A minibinder against a bacterial toluene tolerance protein

The surface that the binder covered on the toluene tolerance protein was a broad patch of helices, strands and loops, where hydrophobic side chains lay among polar and charged ones. All structures and outcomes described here were computed, and none was measured.

Target sequence: MNARFRTLAFLATFAFALPALAAKEDPIAKPVKTVVQSVRYERDALALKHFGSQEQGKFLLGDNWDKGTDAQRKEFVTLFQDLFANIAFPRVRENFKNLDSITYEPSQVQGPEATVASTVFIKHPLKTQEMKLKYRLVKEAAAWKVVDVTVLGSSMLQDIRDTQVKPLMEKGGWDLLLERMRTELAKVKKK

Starting binder, 92 residues: SLTVAERFEKLKNSGFFGPPLLFMFVFFFFPLASEEDQHRVAELIIEAAEEAKNEEVKRFFKTFLRGVIEELLLPDGQEEMAEKYKKRLGEI

Modelled complex:
């Protein structure tokens, strides 16, 4: 009579172990972790390889994306990546000087898109500050690429579109947008 | 050396990525600022929202102030400052 009890207990223990182990290996969160680590340690080119720059351009330009020439679209992508590396990455490194830890939640996948939630813990002298982030990724061919981050409920790509790209396109189209981006890049590199 | 409020204003007025990076700057440096500088940063956000010529830019700065109240002021127990700016937010 005791053998049936031991068999059931063994099977129940085994079943509970499998889900926990599977949750640890999230291949979609890995590109996010690689980007964060690469930016922190000044590996800018490696970080940029994990960005979905074409999807970023399509989002930022909206209906205007297809109205541009091939040369205009290619220049936008190049300028955007250079501006991101020269402006945003140094600010992220400065902001992370007091980093305590980062946690990542399991990815949520919907077709060719995914999200990864993260919490950043920053040490201050009298407290630890939490910041909740949400990364958005798209699948390009065989690789998941990072396209956006949301901080305090605000999408970085949407903010750039609404406060920078859209106003410039409305004012002077592709020519004004690209000239503004060239000017900003030249200012940053003039150090 | 610049105060946190002076650095915020310089970033707000800078370049292509200035406004989007304000969330990251405020998150890391607002809690380190003096109470006087925290008030100045909140007033700069309100000014930006009031001066915005574009409804989407106005909404950006209103969302920003709400984030400061809910994610920075209230979690730190700064209830009087949070209530002040909650009222100011409702007036924009």
């Amino acid at each position: 009579m005791n053998a049936r009890f031991r068999t059931l207990a063994f099977l129940a223990t085994f079943a509970f172990a499998l889900p926990a182990l599977a949750a640890k290996e999230d291949p979609i969160a890995k590109p996010v972790k690689t980007v964060v680590q690469s930016v922190r340690y000044e590996r800018d080119a490696l970080a940029l390889k994990h960005f979905g720059s074409q999807e970023q351009g399509k989002f930022l330009l909206g209906d205007n994306w297809d109205k541009g020439t091939d040369a205009q679209r290619k220049e936008f992508v190049t300028l955007f990546q250079d501006l991101f590396a020269n402006i945003a990455f140094p600010r992220v490194r400065e902001n992370f000087k007091n980093l305590d830890s980062i946690t990542y939640e399991p990815s949520q996948v919907q077709g060719p898109e995914a999200t990864v939630a993260s919490t950043v813990f920053i040490k201050h002298p009298l407290k630890t500050q939490e910041m909740k982030l949400k990364y958005r990724l798209v699948k390009e061919a065989a690789a998941w690429k990072v396209v956006d981050v949301t901080v305090l409920g605000s999408s970085m790509l949407q903010d750039i579109r609404d406060t920078q790209v859209k106003p410039l396109m409305e004012k002077g189209g592709w020519d004004l947008l690209l000239e503004r981006m060239r000017t900003e890049l030249a200012k940053v590199k003039k150090k | 050396s610049l105060t946190v409020a002076e650095r915020f204003e310089k970033l707000k007025n800078s370049g292509f990525f200035g406004p989007p990076l304000l969330f990251m700057f405020v998150f890391f440096f607002f809690p380190l600022a003096s109470e006087e500088d925290q008030h100045r940063v909140a007033e700069l956000i309100i000014e930006a929202a009031e001066e915005a010529k574009n409804e989407e830019v106005k909404r950006f700065f209103k969302t920003f102030l709400r984030g400061v109240i809910e994610e920075l002021l209230l979690p730190d127990g700064q209830e009087e400052m949070a209530e002040k700016y909650k009222k100011r937010l409702g007036e924009i």

The binder met this surface mainly with helix 2, the loop preceding it, and helix 4. Every replacement was made in the binder, and each mutant was compared with the incumbent, the best design up to that point. Binder residues named below are numbered 76 or lower, and target residues 80 or higher.

1. The first mutant was F17->L/N54->M/V57->Y. F17, in the loop before helix 2, lay against target F80, L83, F84, I87 and I160. N54, in another loop, had no steady partner, and V57 on helix 4 touched target T163. Predicted affinity increased greatly, and this mutant became the incumbent. L17 kept all those neighbours except F80 and added a backbone hydrogen bond to target Q164. M54 reached P167, and Y57 hydrogen-bonded to the backbone of T163. Both the hydrogen bonds and the new nonpolar contact could have helped, but their shares could not be separated.

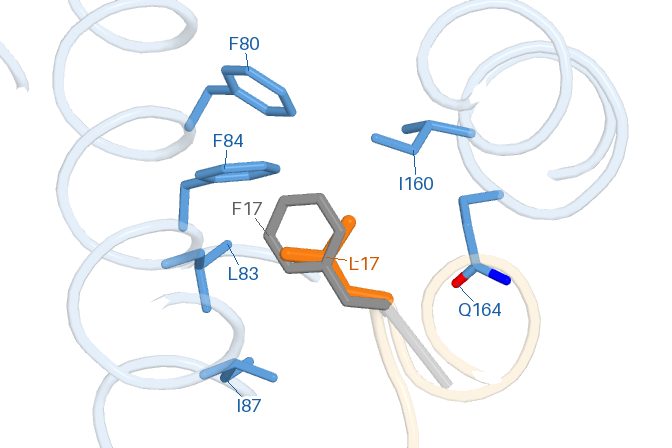
F17->L beside target F80, L83, F84, I87, I160 and Q164, with the old side chain gray, the new one orange and target residues blue. Throughout, dashed lines are the polar contacts of just the one model drawn; the discussion ignores those that don't recur across predictions.

2. F16->K/F23->T/F60->G replaced three rings. Loop residue F16 had touched target L83, Q164, M181 and E184, F23 on helix 2 had met L152 and S154, and F60 on helix 4 had covered D159 and T163. The mutant ranked far worse and could not be placed reliably on the target. Stripping nonpolar surface from three sites while putting a charge near L83 and M181 was probably too much.

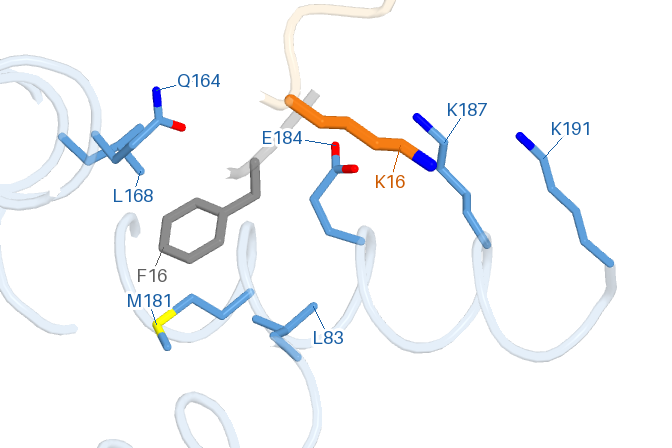
F16->K superimposed on the incumbent's pose, near target L83, Q164, M181 and E184.

3. G15->L added a side chain where the loop only grazed target Q164 and E184. The modelled interface deteriorated sharply. Leucine came into no fuller contact than glycine had, while binder P20 lost target Q164 and binder F29 lost N95. The loop may have needed a backbone conformation that glycine adopts more easily.

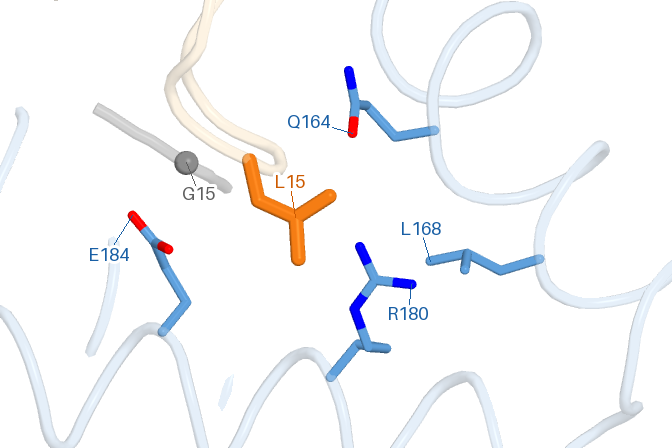
G15->L with target Q164, L168, R180 and E184.

4. Next came F27->W/L72->I. F27 on helix 2 rested on target I122, E130, M131 and L152, and L72 on helix 4 just brushed Q129. The pair was predicted to destabilize the complex severely. The binder shifted, W27 lacked the I122 contact, and I72 had no steady partner. Binder L21, F28 and F29 also lost target I87, V120 and N95, respectively. The larger indole plausibly pushed helix 2 out of position, although it was not tested alone.

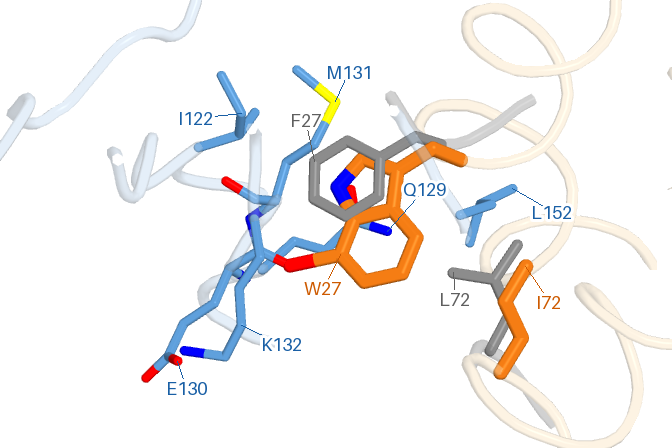
F27->W/L72->I with target I122, Q129, E130, M131 and L152.

5. P20->A/L21->F/F29->S lay entirely in helix 2. P20 had contacted target D159, I160 and Q164, L21 had sat on I87 and A88, and F29 had lain along E94 and N95. This mutant was predicted to bind more weakly. In a shifted pose, A20 kept only I160 and S29 had no lasting contact. F21 spread to target F84 and M156, while binder L17 lost F84. The new ring may have displaced its neighbour, though the two smaller side chains could equally have been responsible.

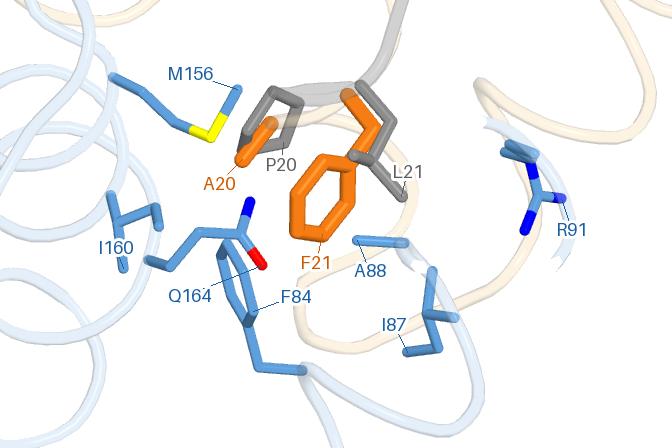
P20->A/L21->F among target F84, I87, A88, M156, I160 and Q164.

6. F16->M/L17->D/L21->V altered a cluster on the target's helices. F16 touched target L83, Q164, M181 and E184, L17 nestled among L83, F84, I87 and I160, and L21 met I87 and A88. Predicted affinity decreased steeply, and no dependable binding geometry emerged. Aspartate was the likeliest cause, since burying a carboxylate among hydrophobic groups is costly, but the other replacements may have contributed.

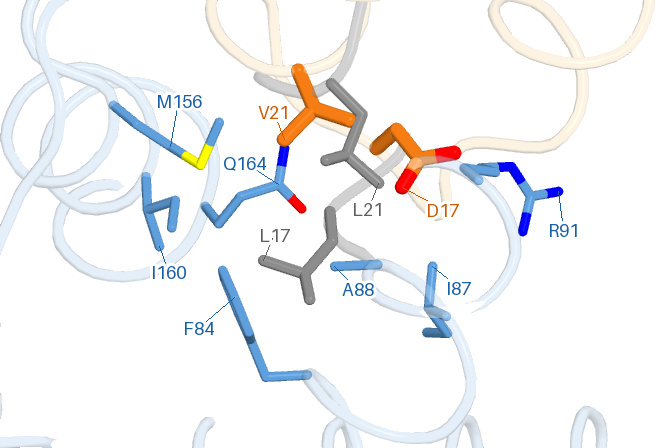
L17->D/L21->V overlaid on the incumbent's pose, with target F84, I87, A88 and I160.

7. F60->Y added a hydroxyl to the helix 4 ring that covered target D159 and T163. It ranked far worse. Tyrosine kept both partners, yet over on helix 2, F27, F28 and F29 lost target I122, V120 and N95, respectively. The local contacts did not explain so large a penalty.

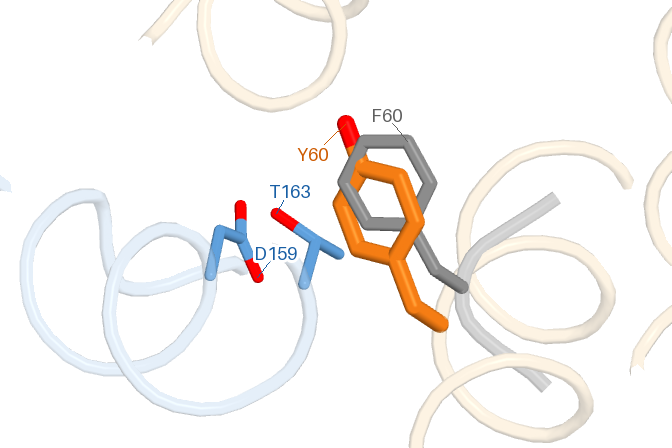
F60->Y against target D159 and T163.

8. R7->K/F16->R/F23->I involved a helix 1 arginine that formed a salt bridge with target E94, the loop ring beside L83 and M181, and the helix 2 ring on L152 and S154. Much weaker binding was predicted, and the binder's placement was too uncertain for contacts to be assigned. A charged side chain probably suited position 16 poorly, although F16 was again replaced only in company.

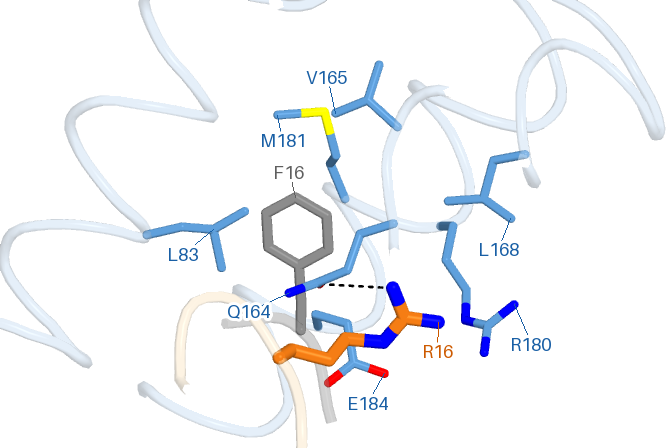
F16->R with target L83, Q164, L168, M181 and E184.

9. F27->Y/L32->M changed two helix 2 residues, the first lying on target I122, E130, M131 and L152 and the second on H124. The ranking was essentially unchanged, so the incumbent stayed. Y27 touched M131, V151 and L152, and M32 retained H124, while binder M24 lost V151 and binder F28 lost V120. Side chains close to the original size could apparently be accommodated, though without benefit.

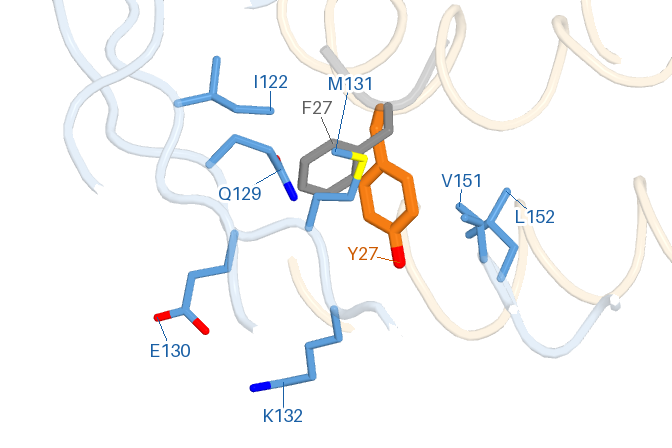
F27->Y near target I122, E130, M131, V151 and L152.

10. F27->A cut the same ring, with its contacts to target I122, E130, M131 and L152, back to a methyl group. The modelled interface improved greatly, making this the new incumbent. A27 still touched M131 and L152. Along the helix, F23 gained target D159, V26 gained L152, and M24 exchanged V151 for L133. Taken with the tryptophan and tyrosine mutants, this suggested that a ring here hindered the seating of helix 2, despite touching more of the target itself.

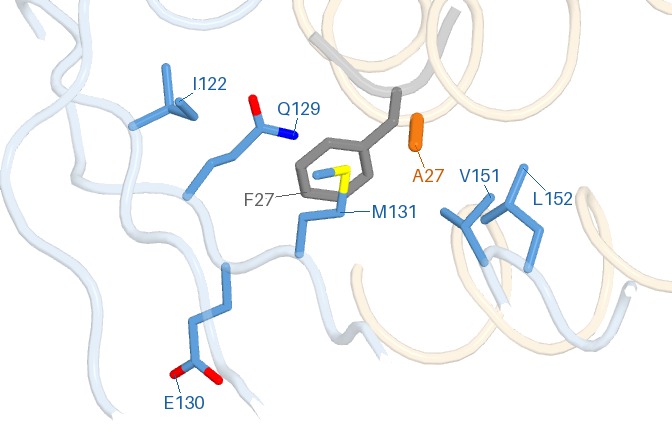
F27->A with target I122, E130, M131, V151 and L152.

11. P19->T/G67->I put branched side chains at two points of slight contact, P19 on helix 2 near target T163 and Q164, and G67 on helix 4 near L152. A large decrease in predicted affinity followed. T19 settled on T163, I67 on L152, and binder L21 gained M156. However, binder F23 and V26 both lost L152, and E56 lost target D162. Isoleucine may have crowded helix 2 away from L152, or the start of that helix may have needed proline's rigidity.

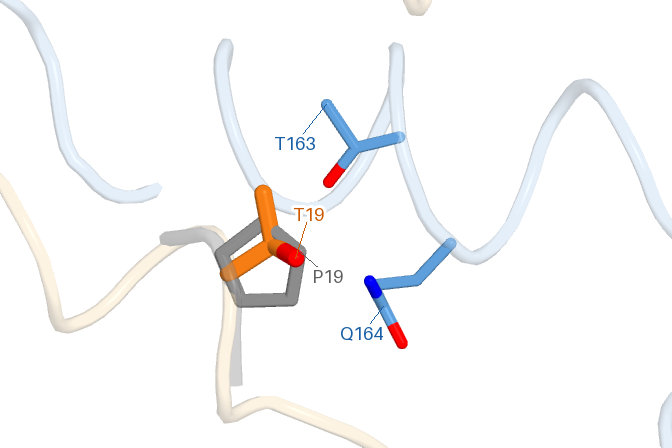
P19->T beside target T163 and Q164.

12. F23->P/F29->N removed two helix 2 rings from largely polar surroundings. F23 had touched target L152, S154 and D159, and F29 had touched N95. The mutant was predicted to bind more tightly and took over as incumbent. P23 kept S154, and N29 hydrogen-bonded to N95. Binder L21, M24 and F64 gained target M156, V149 and L152, respectively, although M24 left L133 and the salt bridge from R7 to E94 disappeared. Pairing two amides made chemical sense, and proline may have left room for closer packing, but neither replacement was isolated.

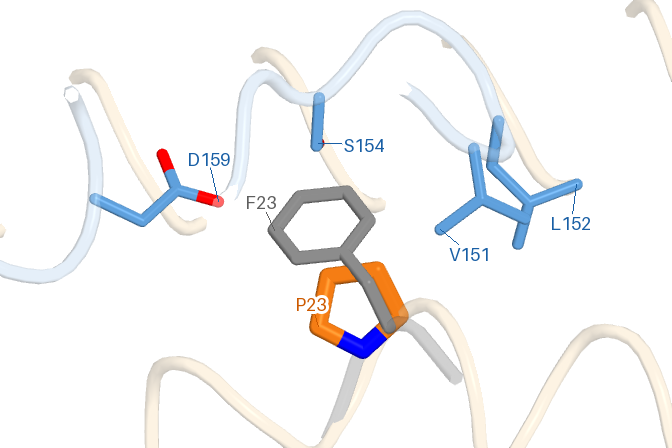
F23->P with target V151, L152, S154 and D159.

13. L72->I/D76->N concerned helix 4, where L72 now lay on target L152 and D76 formed a salt bridge with K127. Predicted affinity held about level, and neither replacement was kept. I72 touched both M131 and L152, and N76 hydrogen-bonded to Q129, but the salt bridge was gone and binder F28 lost M131. Gains and losses seemingly cancelled. The tolerance of I72 here also pointed toward tryptophan as the trouble in mutant 4.

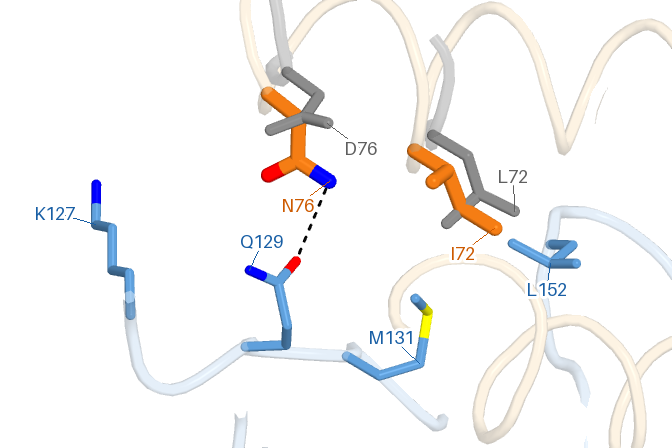
L72->I/D76->N with target K127, Q129, M131 and L152.

14. E56->A/Y57->V/D76->N also lay on helix 4. E56 had touched target D162 and paired with K166, close to the like charge of E170. Y57 had rested on T163, and D76 had paired with K127. The mutant ranked about the same, leaving the incumbent in place. A56 and V57 kept D162 and T163, while N76 only skimmed Q129. The salt bridges probably contributed little overall, with relief of repulsion from E170 perhaps offsetting one loss. Tyrosine at 57 also looked dispensable in this setting.

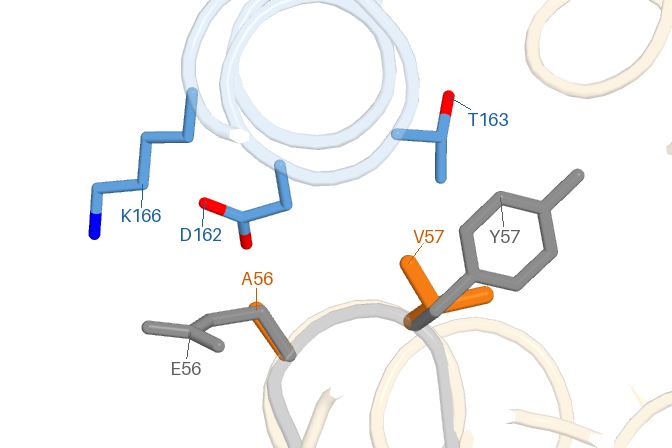
E56->A/Y57->V facing target D162, T163 and K166.

15. D76->N alone removed the charge that paired with target K127. It was predicted neither to stabilize nor to destabilize the complex appreciably, and was not carried forward. N76 made only glancing contact with Q129, so the salt bridge appeared to be worth little, as is common where water competes for both charges.

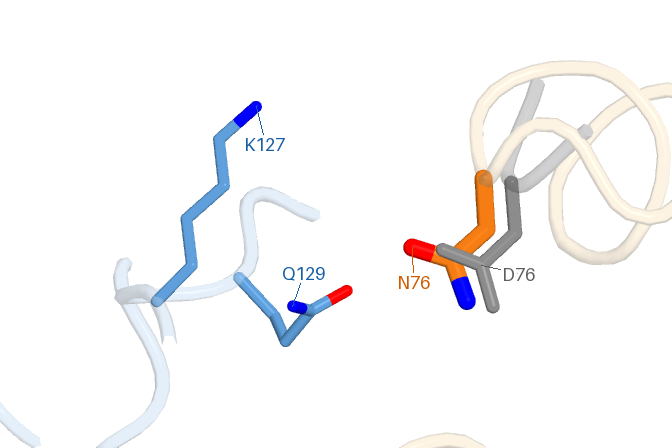
D76->N near target K127 and Q129.

The best design overall was mutant 12, which carried F17->L/F23->P/F27->A/F29->N/N54->M/V57->Y relative to the start. It ranked far better than the starting binder, and its interface was predicted with confidence.

Final sequence: SLTVAERFEKLKNSGFLGPPLLPMFVAFNFPLASEEDQHRVAELIIEAAEEAKMEEYKRFFKTFLRGVIEELLLPDGQEEMAEKYKKRLGEI

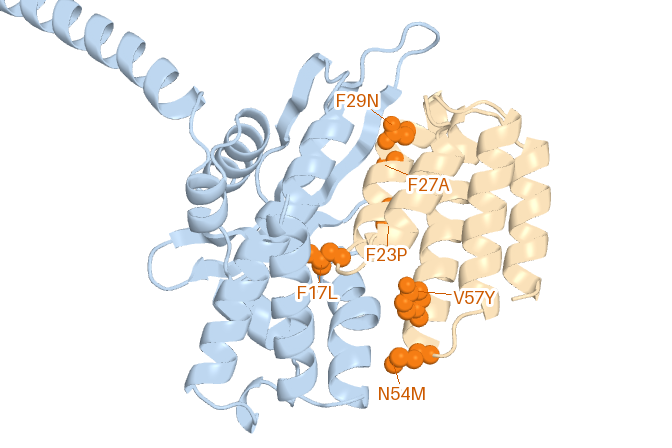
The whole final complex, with the target pale blue, the binder pale orange and side chains that differ from the start as orange spheres.

Against this target, the predictions favored hydrophobic side chains at binder positions 16, 17 and 21, covering target L83, F84, I87, I160 and M181, with G15 and P20 retained alongside. Farther along helix 2, F28 lay among target F96, V120, I122 and M131. The clearest single preference was for a small side chain at 27, facing M131 and L152. Proline at 23 and a hydrogen-bonding asparagine at 29 were favored as a pair. On helix 4, phenylalanine was strongly preferred to tyrosine at 60, whereas the salt bridges from 56 and 76 seemed optional. The predictions argued against leucine in place of G15 and, less certainly because the replacements came in groups, against charge at 16 or 17, tryptophan at 27, and branched side chains at 19 and 67 together.